# Mutating a minibinder against pyridoxamine 5'-phosphate oxidase

The starting design is a 67-residue minibinder with four helices, and it sits against its target mainly through helices 1 and 4. That target is pyridoxamine 5'-phosphate oxidase from Spirochaetales, or possibly one domain of it.

Target sequence: MTKSAFMQELENMLDIAKTAVLATVSADGSPAMRWMTPSVIRGRAGALYAVTSRTFAKSEHLAKNAQVQWLLQSKSLDKIITVNGKVNIIENSAMKAEVLEAIGPRLPVFWRVNPDPANLVVLETVVTEGTVFIPMRGEKDTVKFN

Starting binder: SARLERIIGELIKLVKKFKREGTISEDAIYFFSAMGIPEEEITPERVREVGKKMDQDSLFALVVKLQ

Co-folded model of the target and the binder:
Amino acid sequence: MTKSAFMQELENMLDIAKTAVLATVSADGSPAMRWMTPSVIRGRAGALYAVTSRTFAKSEHLAKNAQVQWLLQSKSLDKIITVNGKVNIIENSAMKAEVLEAIGPRLPVFWRVNPDPANLVVLETVVTEGTVFIPMRGEKDTVKFN
Amino acid sequence: SARLERIIGELIKLVKKFKREGTISEDAIYFFSAMGIPEEEITPERVREVGKKMDQDSLFALVVKLQ
């Protein structure tokens, strides 16, 4: 499959599932996982965006090891998507505002819990590899983004 | 933190709405059970107790999922 087809599959899954698992590598090399609410932004192909606290970014030591994996799955497990990538931590006010403006209109609750974005950061995952797996058809498509 | 307290507050609003309307989705029951809150224990008090121990991003994802 093409890079653009993969990004379309990823966007479709996010519209259905709303949430995903983010796996990170802690300072001691241990894996850590949590649910996140990532988004794809039109015009920013090959990337996946999530908003989190500045405290999260520091405690997960993302500056020391930016390698991450995202897991998305349908409730019925009929489709599973993985995204391997490297995270950039966006703290720049103009870039942060652009991402927040793309996300915020979809989720009014977002602004109720984040009334002041000063303590938020944006995690930009630059995709290095994507996989779409359809268990019932035995179909697994892997796309390298490099 | 203030963000965690706001996220918990949003989840509690959802629980109160479910109880007021008498309608709770299968997904909500599933996710609360996964948090260690069985259907009969889905209350504002139990959600606050468990939510204070949860990762903020995971708890926010749950609020989004249940909108």

Every structure here, and every gain, loss or tie in binding, is a computational estimate rather than a measurement.

On binder helix 4, D57 hydrogen-bonds to target T52, S58 pairs with the backbone of target W35, and F60 rests against target T37, V109, F110 and V113. Helix 1 lies along the target's stretch from V109 to P115, where binder E10 forms a salt bridge with target R112. From helix 2, F31 touches target W35 and D27 pairs with target K75. Each mutant is compared with its parent, the best design so far, and all mutations are in the binder.

1. Relative to the starting design, would E10D+V63Y be expected to raise or lower binding? Lower it, most likely, and by a lot. In the parent, binder E10 lies against target V109 and pairs with R112, while binder V63 only grazes V109. The mutant cannot be placed reliably on the target. The shorter aspartate may fall short of the arginine, or the tyrosine may crowd the interface. Neither mutation is kept.

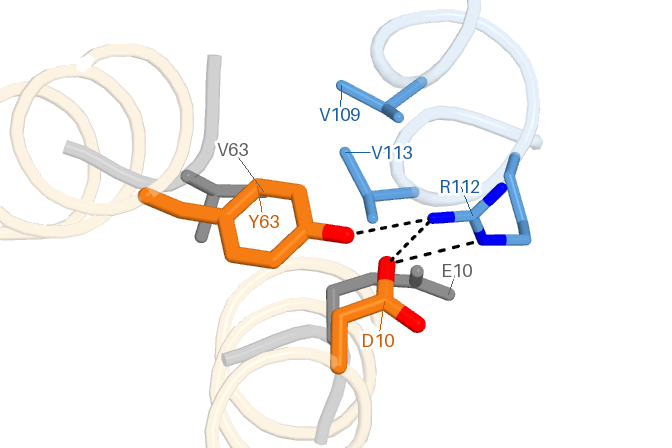
E10D+V63Y beside target V109, R112 and V113, with old side chains in gray, new ones in orange and target residues in blue. The close-ups each come from a single predicted structure, whose polar contacts are dashed; the text counts only contacts that most of the models share.

2. Does S58A improve or worsen predicted binding? It worsens it. Binder S58 packs against target W35 and holds its backbone through both main-chain and side-chain hydrogen bonds. Alanine, which has no hydroxyl, hardly reaches W35. Binder D55 also loses touch with target R34, and binder A61 with target M36, suggesting that the serine helps seat this whole end of helix 4. S58 stays.

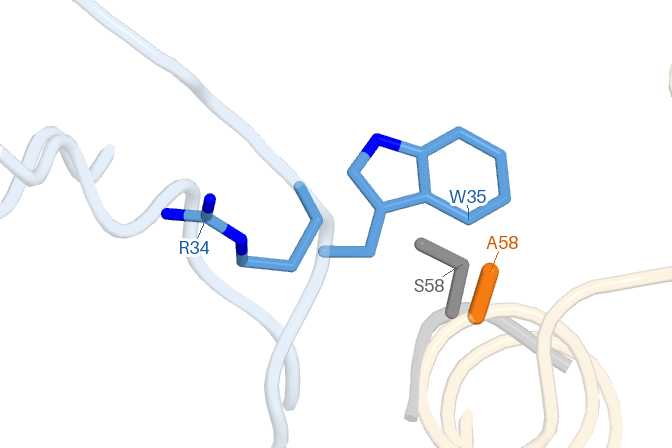
S58A with target R34 and W35.

3. Is the effect of A34Y on predicted affinity positive, negative or null? Positive. Binder A34, on helix 2, has no lasting contact with the target, whereas the tyrosine reaches across to target W35. A tryptophan offers a broad, flat surface to another aromatic ring, and that added packing probably explains the gain. A34Y becomes part of the parent.

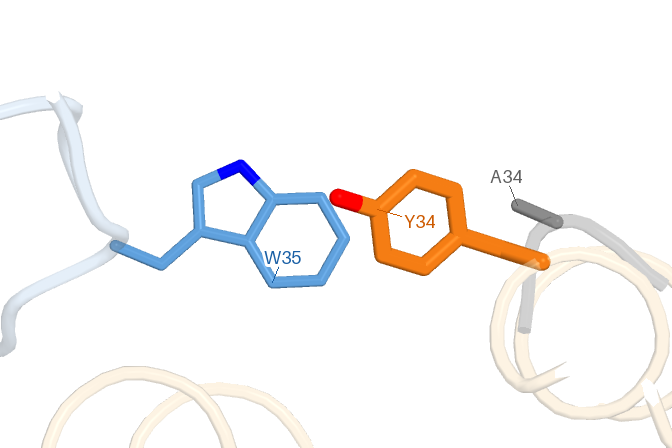
A34Y with target W35.

4. Would D27E+Y34F+L62Q be expected to raise or lower binding relative to this parent? Lower it sharply, most likely. Binder D27 pairs with target K75 in the parent, binder Y34 rests on target W35, and L62 on helix 4 makes no regular target contact. No dependable complex emerges for the mutant. A polar glutamine could disturb the binder's own packing, but its effect cannot be separated from the longer acid or the missing hydroxyl. The parent stands.

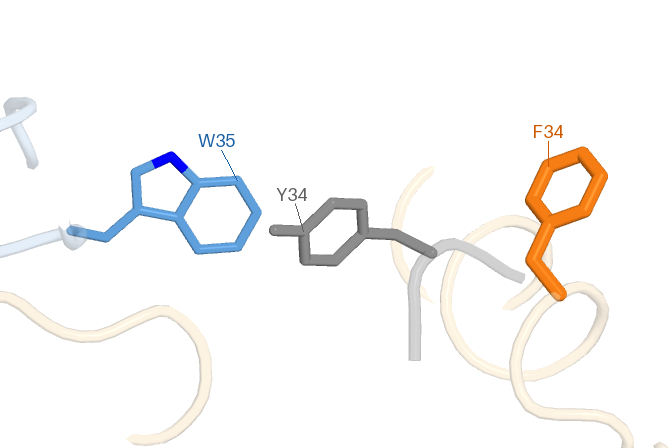
Y34F with target W35, the mutant overlaid on the parent's pose.

5. Does E10K+F60I+L62F improve or worsen modelled binding? It worsens it greatly. The mutant's placement is uncertain, leaving only the old contacts as a guide. E10K puts a positive charge where an acid pairs with target R112, and F60I removes the ring that covers target T37, V109, F110 and V113. Either could be costly, and L62F might alter packing within the binder. All three are dropped.

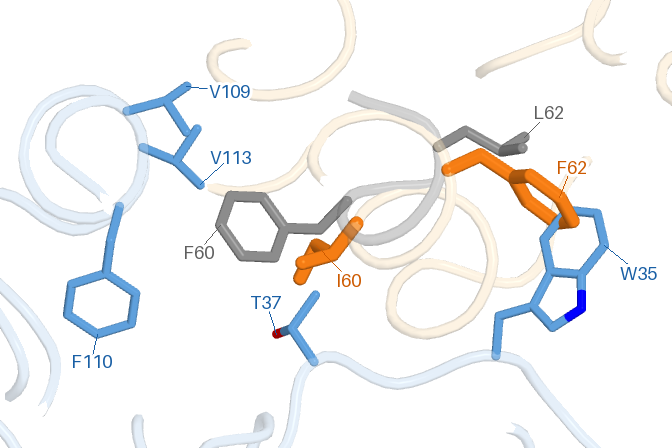
F60I+L62F overlaid on the parent's pose, with target W35, T37, V109, F110 and V113.

6. Is the computed effect of R6D+D57I+F60S on affinity positive, negative or null? Strongly negative. In the parent, binder R6 lies on target V113 and P115, binder D57 touches target M36 and hydrogen-bonds to T52, and binder F60 covers a largely hydrophobic patch. The mutant reverses a charge, removes a hydrogen-bond acceptor and shrinks a ring to a small polar group. It has no trustworthy bound structure to show which matters most, and the parent is retained.

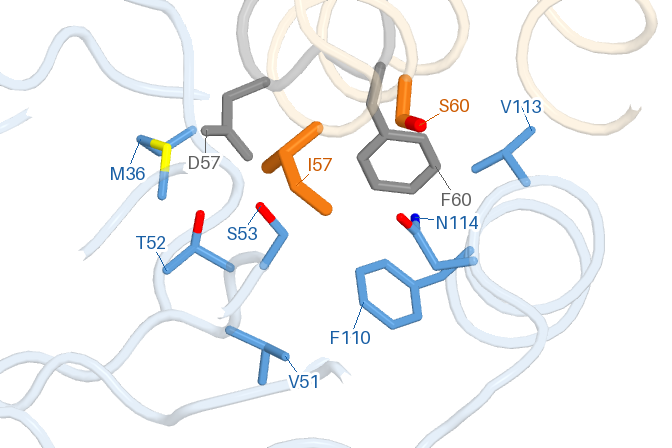
D57I+F60S with target M36, V51, T52, S53, F110, V113 and N114.

7. Should we expect D57S+K65T to raise or lower binding? Lower it, most likely by a wide margin. Both mutations shorten polar residues on helix 4, where D57 hydrogen-bonds to target T52 and K65 to the backbone of target A17. Serine and threonine can form hydrogen bonds too, but may not span the same gaps. That remains a guess, since the mutant finds no convincing position on the target. It is set aside.

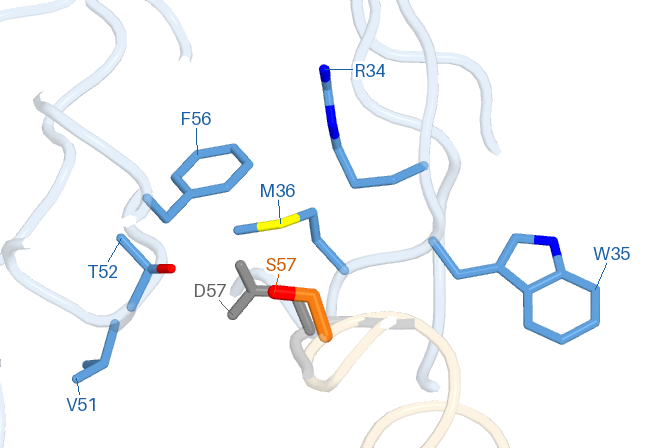
D57S with target R34, W35, M36, V51, T52 and F56.

8. Does E10L+Y34I+V63K make predicted binding better or worse? Much worse. Leucine cannot keep binder E10's salt bridge to target R112, and isoleucine lacks the ring that binder Y34 lays on target W35. V63K, meanwhile, brings a charge close to the target's nonpolar V109. Any of these could contribute, but the new contacts cannot be read with confidence. The parent is unchanged.

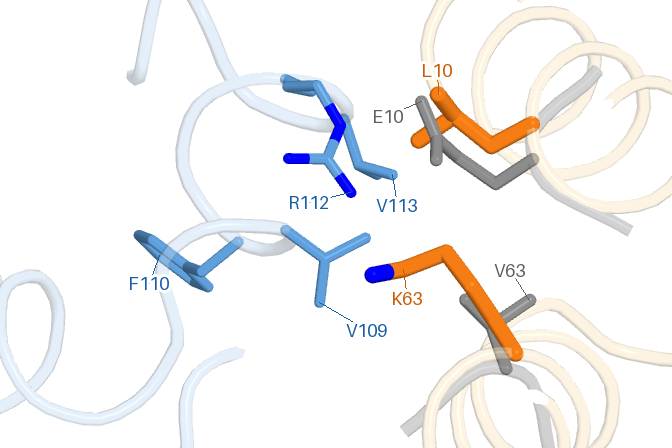
E10L+V63K overlaid on the parent's pose, with target V109, F110, R112 and V113.

9. Is the effect of F32R+E40S+F60Y on modelled affinity positive, negative or null? Positive. Binder Y60 still lies against target T37 and V113, and trades the phenylalanine's contacts with V109 and F110 for a hydrogen bond to the backbone of target P108. Elsewhere, binder Y34 gains a hydrogen bond to target T19, and binder V64 settles against target T19 and P108. Binder D27 loses its salt bridge to target K75, and binder F31 leaves target W35. Binder positions 32, on helix 2, and 40, in a loop, make no consistent target contact before or after. The new hydroxyl is therefore a plausible cause, although F60Y is not tested alone. All three mutations carry forward.

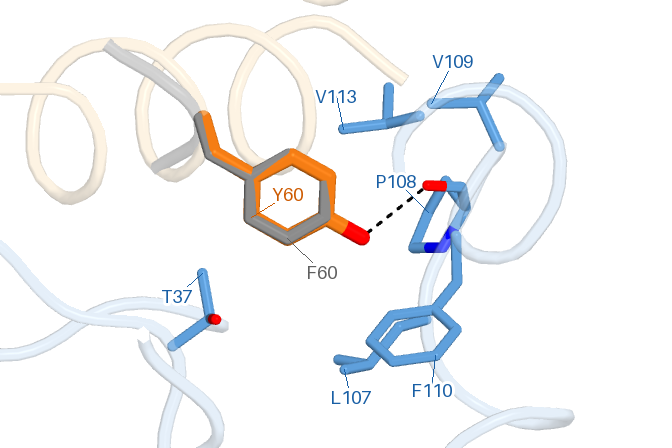
F60Y with target T37, L107, P108, V109, F110 and V113.

10. Relative to the updated parent, would R6L be expected to raise or lower binding? Neither; it would likely leave binding about the same. On helix 1, leucine rests on target V113 and P115 just as arginine does. This suggests that the contact uses the arginine's hydrocarbon stem and has little need of its charge. The parent keeps R6.

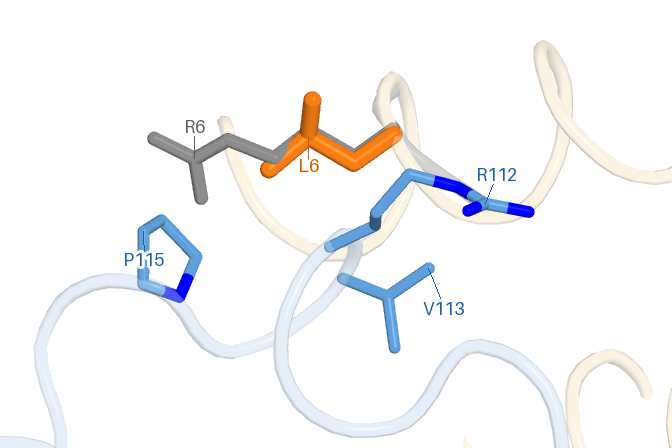
R6L with target R112, V113 and P115.

11. Does I7M+D57F improve or worsen computed binding? It worsens it severely. Binder I7, on helix 1, touches target V113 in the parent, and methionine is a fairly mild substitute. Phenylalanine is a bigger departure, adding bulk while giving up binder D57's hydrogen bond to target T52. That makes D57F the likelier culprit, though there is no reliable model of the complex to confirm it. Both are discarded.

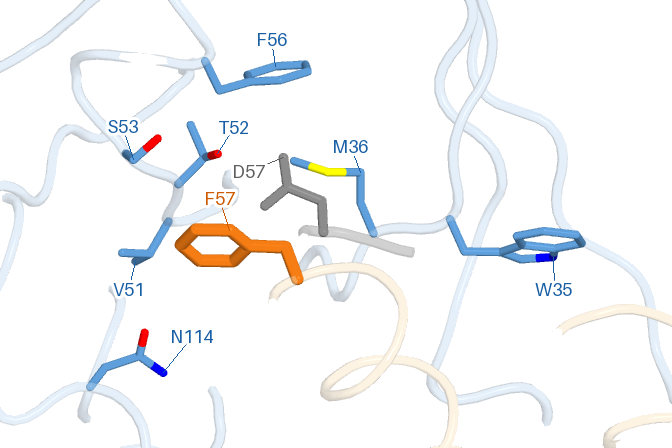
D57F with target W35, M36, V51, T52, S53, F56 and N114.

12. Is the predicted effect of D57E+S58D on affinity positive, negative or null? Negative, and large. Binder E57 touches target T52 but hydrogen-bonds to the backbone of target S53 instead, and the contact with target M36 disappears. Binder D58 only brushes target R34 and W35, without the serine's hydrogen bonds. Binder Y34 and A61 also lose their links to target T19, as does binder D55 to target R34. The larger side chains seem to push this close-fitting region out of alignment, and neither is adopted.

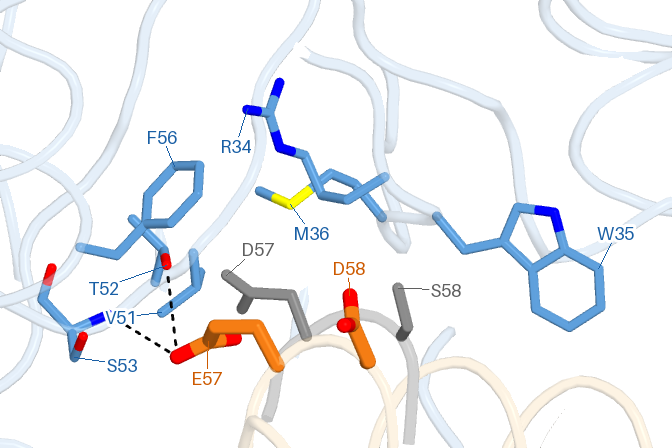
D57E+S58D with target R34, W35, M36, V51, T52, S53 and F56.

13. Would D57I alone be expected to raise or lower binding? Lower it, most likely, and steeply. Binder D57 sits against target M36 and hydrogen-bonds to target T52, while the isoleucine mutant has no well-defined docking position. This single change shows that the position matters in its own right. Serine, phenylalanine and glutamate also appear here only in poorly faring mutants, so the site probably needs both the carboxylate and its particular reach. D57 stays.

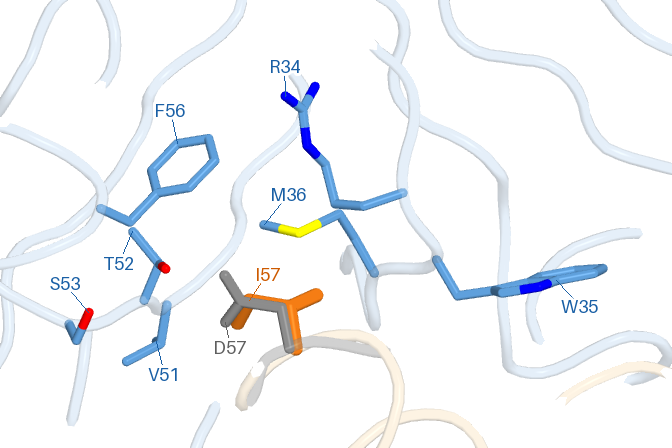
D57I overlaid on the parent's pose, with target R34, W35, M36, V51, T52, S53 and F56.

14. Does V64L improve or worsen predicted binding? It worsens it. On helix 4, V64 fits against target T19, T37 and P108. Leucine keeps T37 but exchanges the others for target L107. Binder Y60 loses its hydrogen bond to target P108 and picks up target F110, while binder Q67 slides from P108 to target V109. The longer side chain apparently shifts its neighbours, and the new packing does not seem to repay the loss. The parent keeps valine.

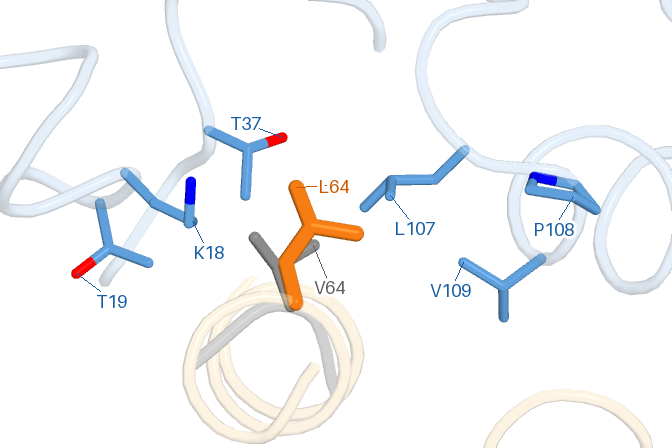
V64L with target K18, T19, T37, L107, P108 and V109.

15. Is the effect of I29E+R48K on computed affinity positive, negative or null? Positive. Binder I29, on helix 2, has no stable target contact, but glutamate there forms a salt bridge with target K75, the former partner of binder D27. Position 48, on helix 3, makes no lasting contact as either arginine or lysine, and binder A61 loses its contact with target M36. The new charge pair is a natural explanation, though a contribution from R48K cannot be excluded. Both join the parent.

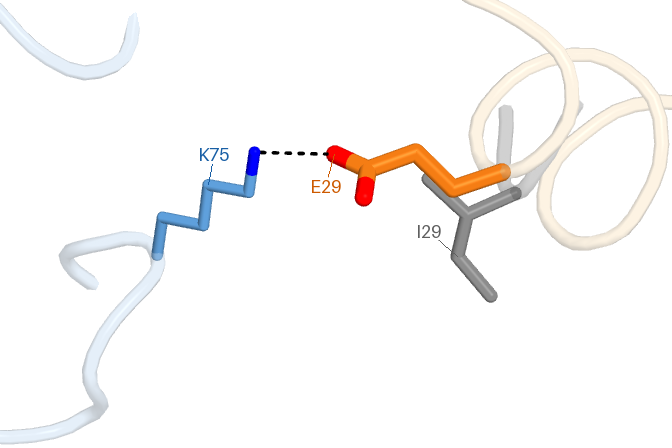
I29E with target K75.

16. Relative to that parent, would D55W+D57I+A61T be expected to raise or lower binding? Lower it a great deal, most likely. In the parent, the binder's loop residue D55 leans on target R34, binder D57 bonds to target T52, and binder A61 tucks against target T19 and W35. The mutant's contacts are too uncertain to describe. D57I is already damaging alone and may account for the drop, so little can be concluded about the other two. None is kept.

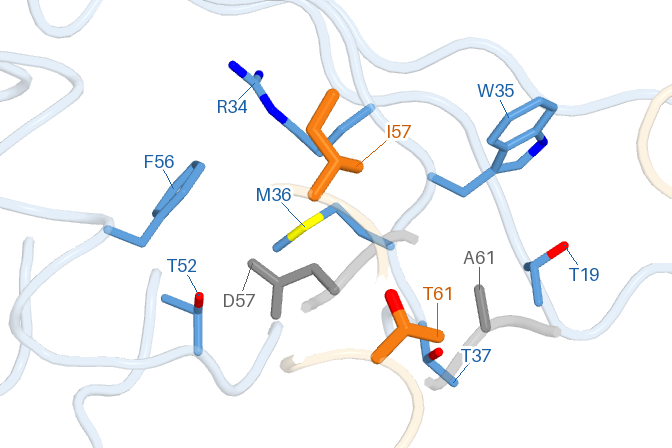
D57I+A61T overlaid on the parent's pose, with target T19, R34, W35, M36, T37, T52 and F56.

The best design overall is mutant 15, which carries I29E+F32R+A34Y+E40S+R48K+F60Y. It is predicted to bind far better than the starting design, and its interface is modelled with confidence.

Final binder: SARLERIIGELIKLVKKFKREGTISEDAEYFRSYMGIPESEITPERVKEVGKKMDQDSLYALVVKLQ

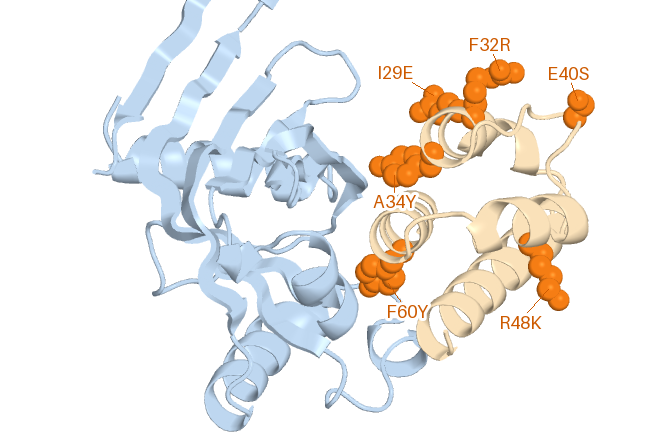
The whole final complex, with the target in pale blue, the binder in pale orange and side chains that differ from the start as orange spheres.

So what does this target want from a binder? The predictions favor a closely fitted helix 4, with aspartate at 57 to hydrogen-bond to target T52 and serine at 58 to hold the backbone of target W35. Further along, they favor valine over leucine at 64 and an aromatic ring at 60, where the best design's tyrosine reaches the backbone of target P108.

On helix 2, they favor tyrosine at 34, against target W35 and T19, and probably an acid within reach of target K75, as at binder position 29. On helix 1, either arginine or leucine at 6 can cover target V113 and P115. Glutamate at binder position 10 looks worth keeping opposite target R112, although it is only ever changed alongside other residues.

The changes to avoid, by these predictions, are replacing binder D57, removing the hydroxyl of binder S58, lengthening binder V64 and, less certainly, giving up the ring at binder position 60.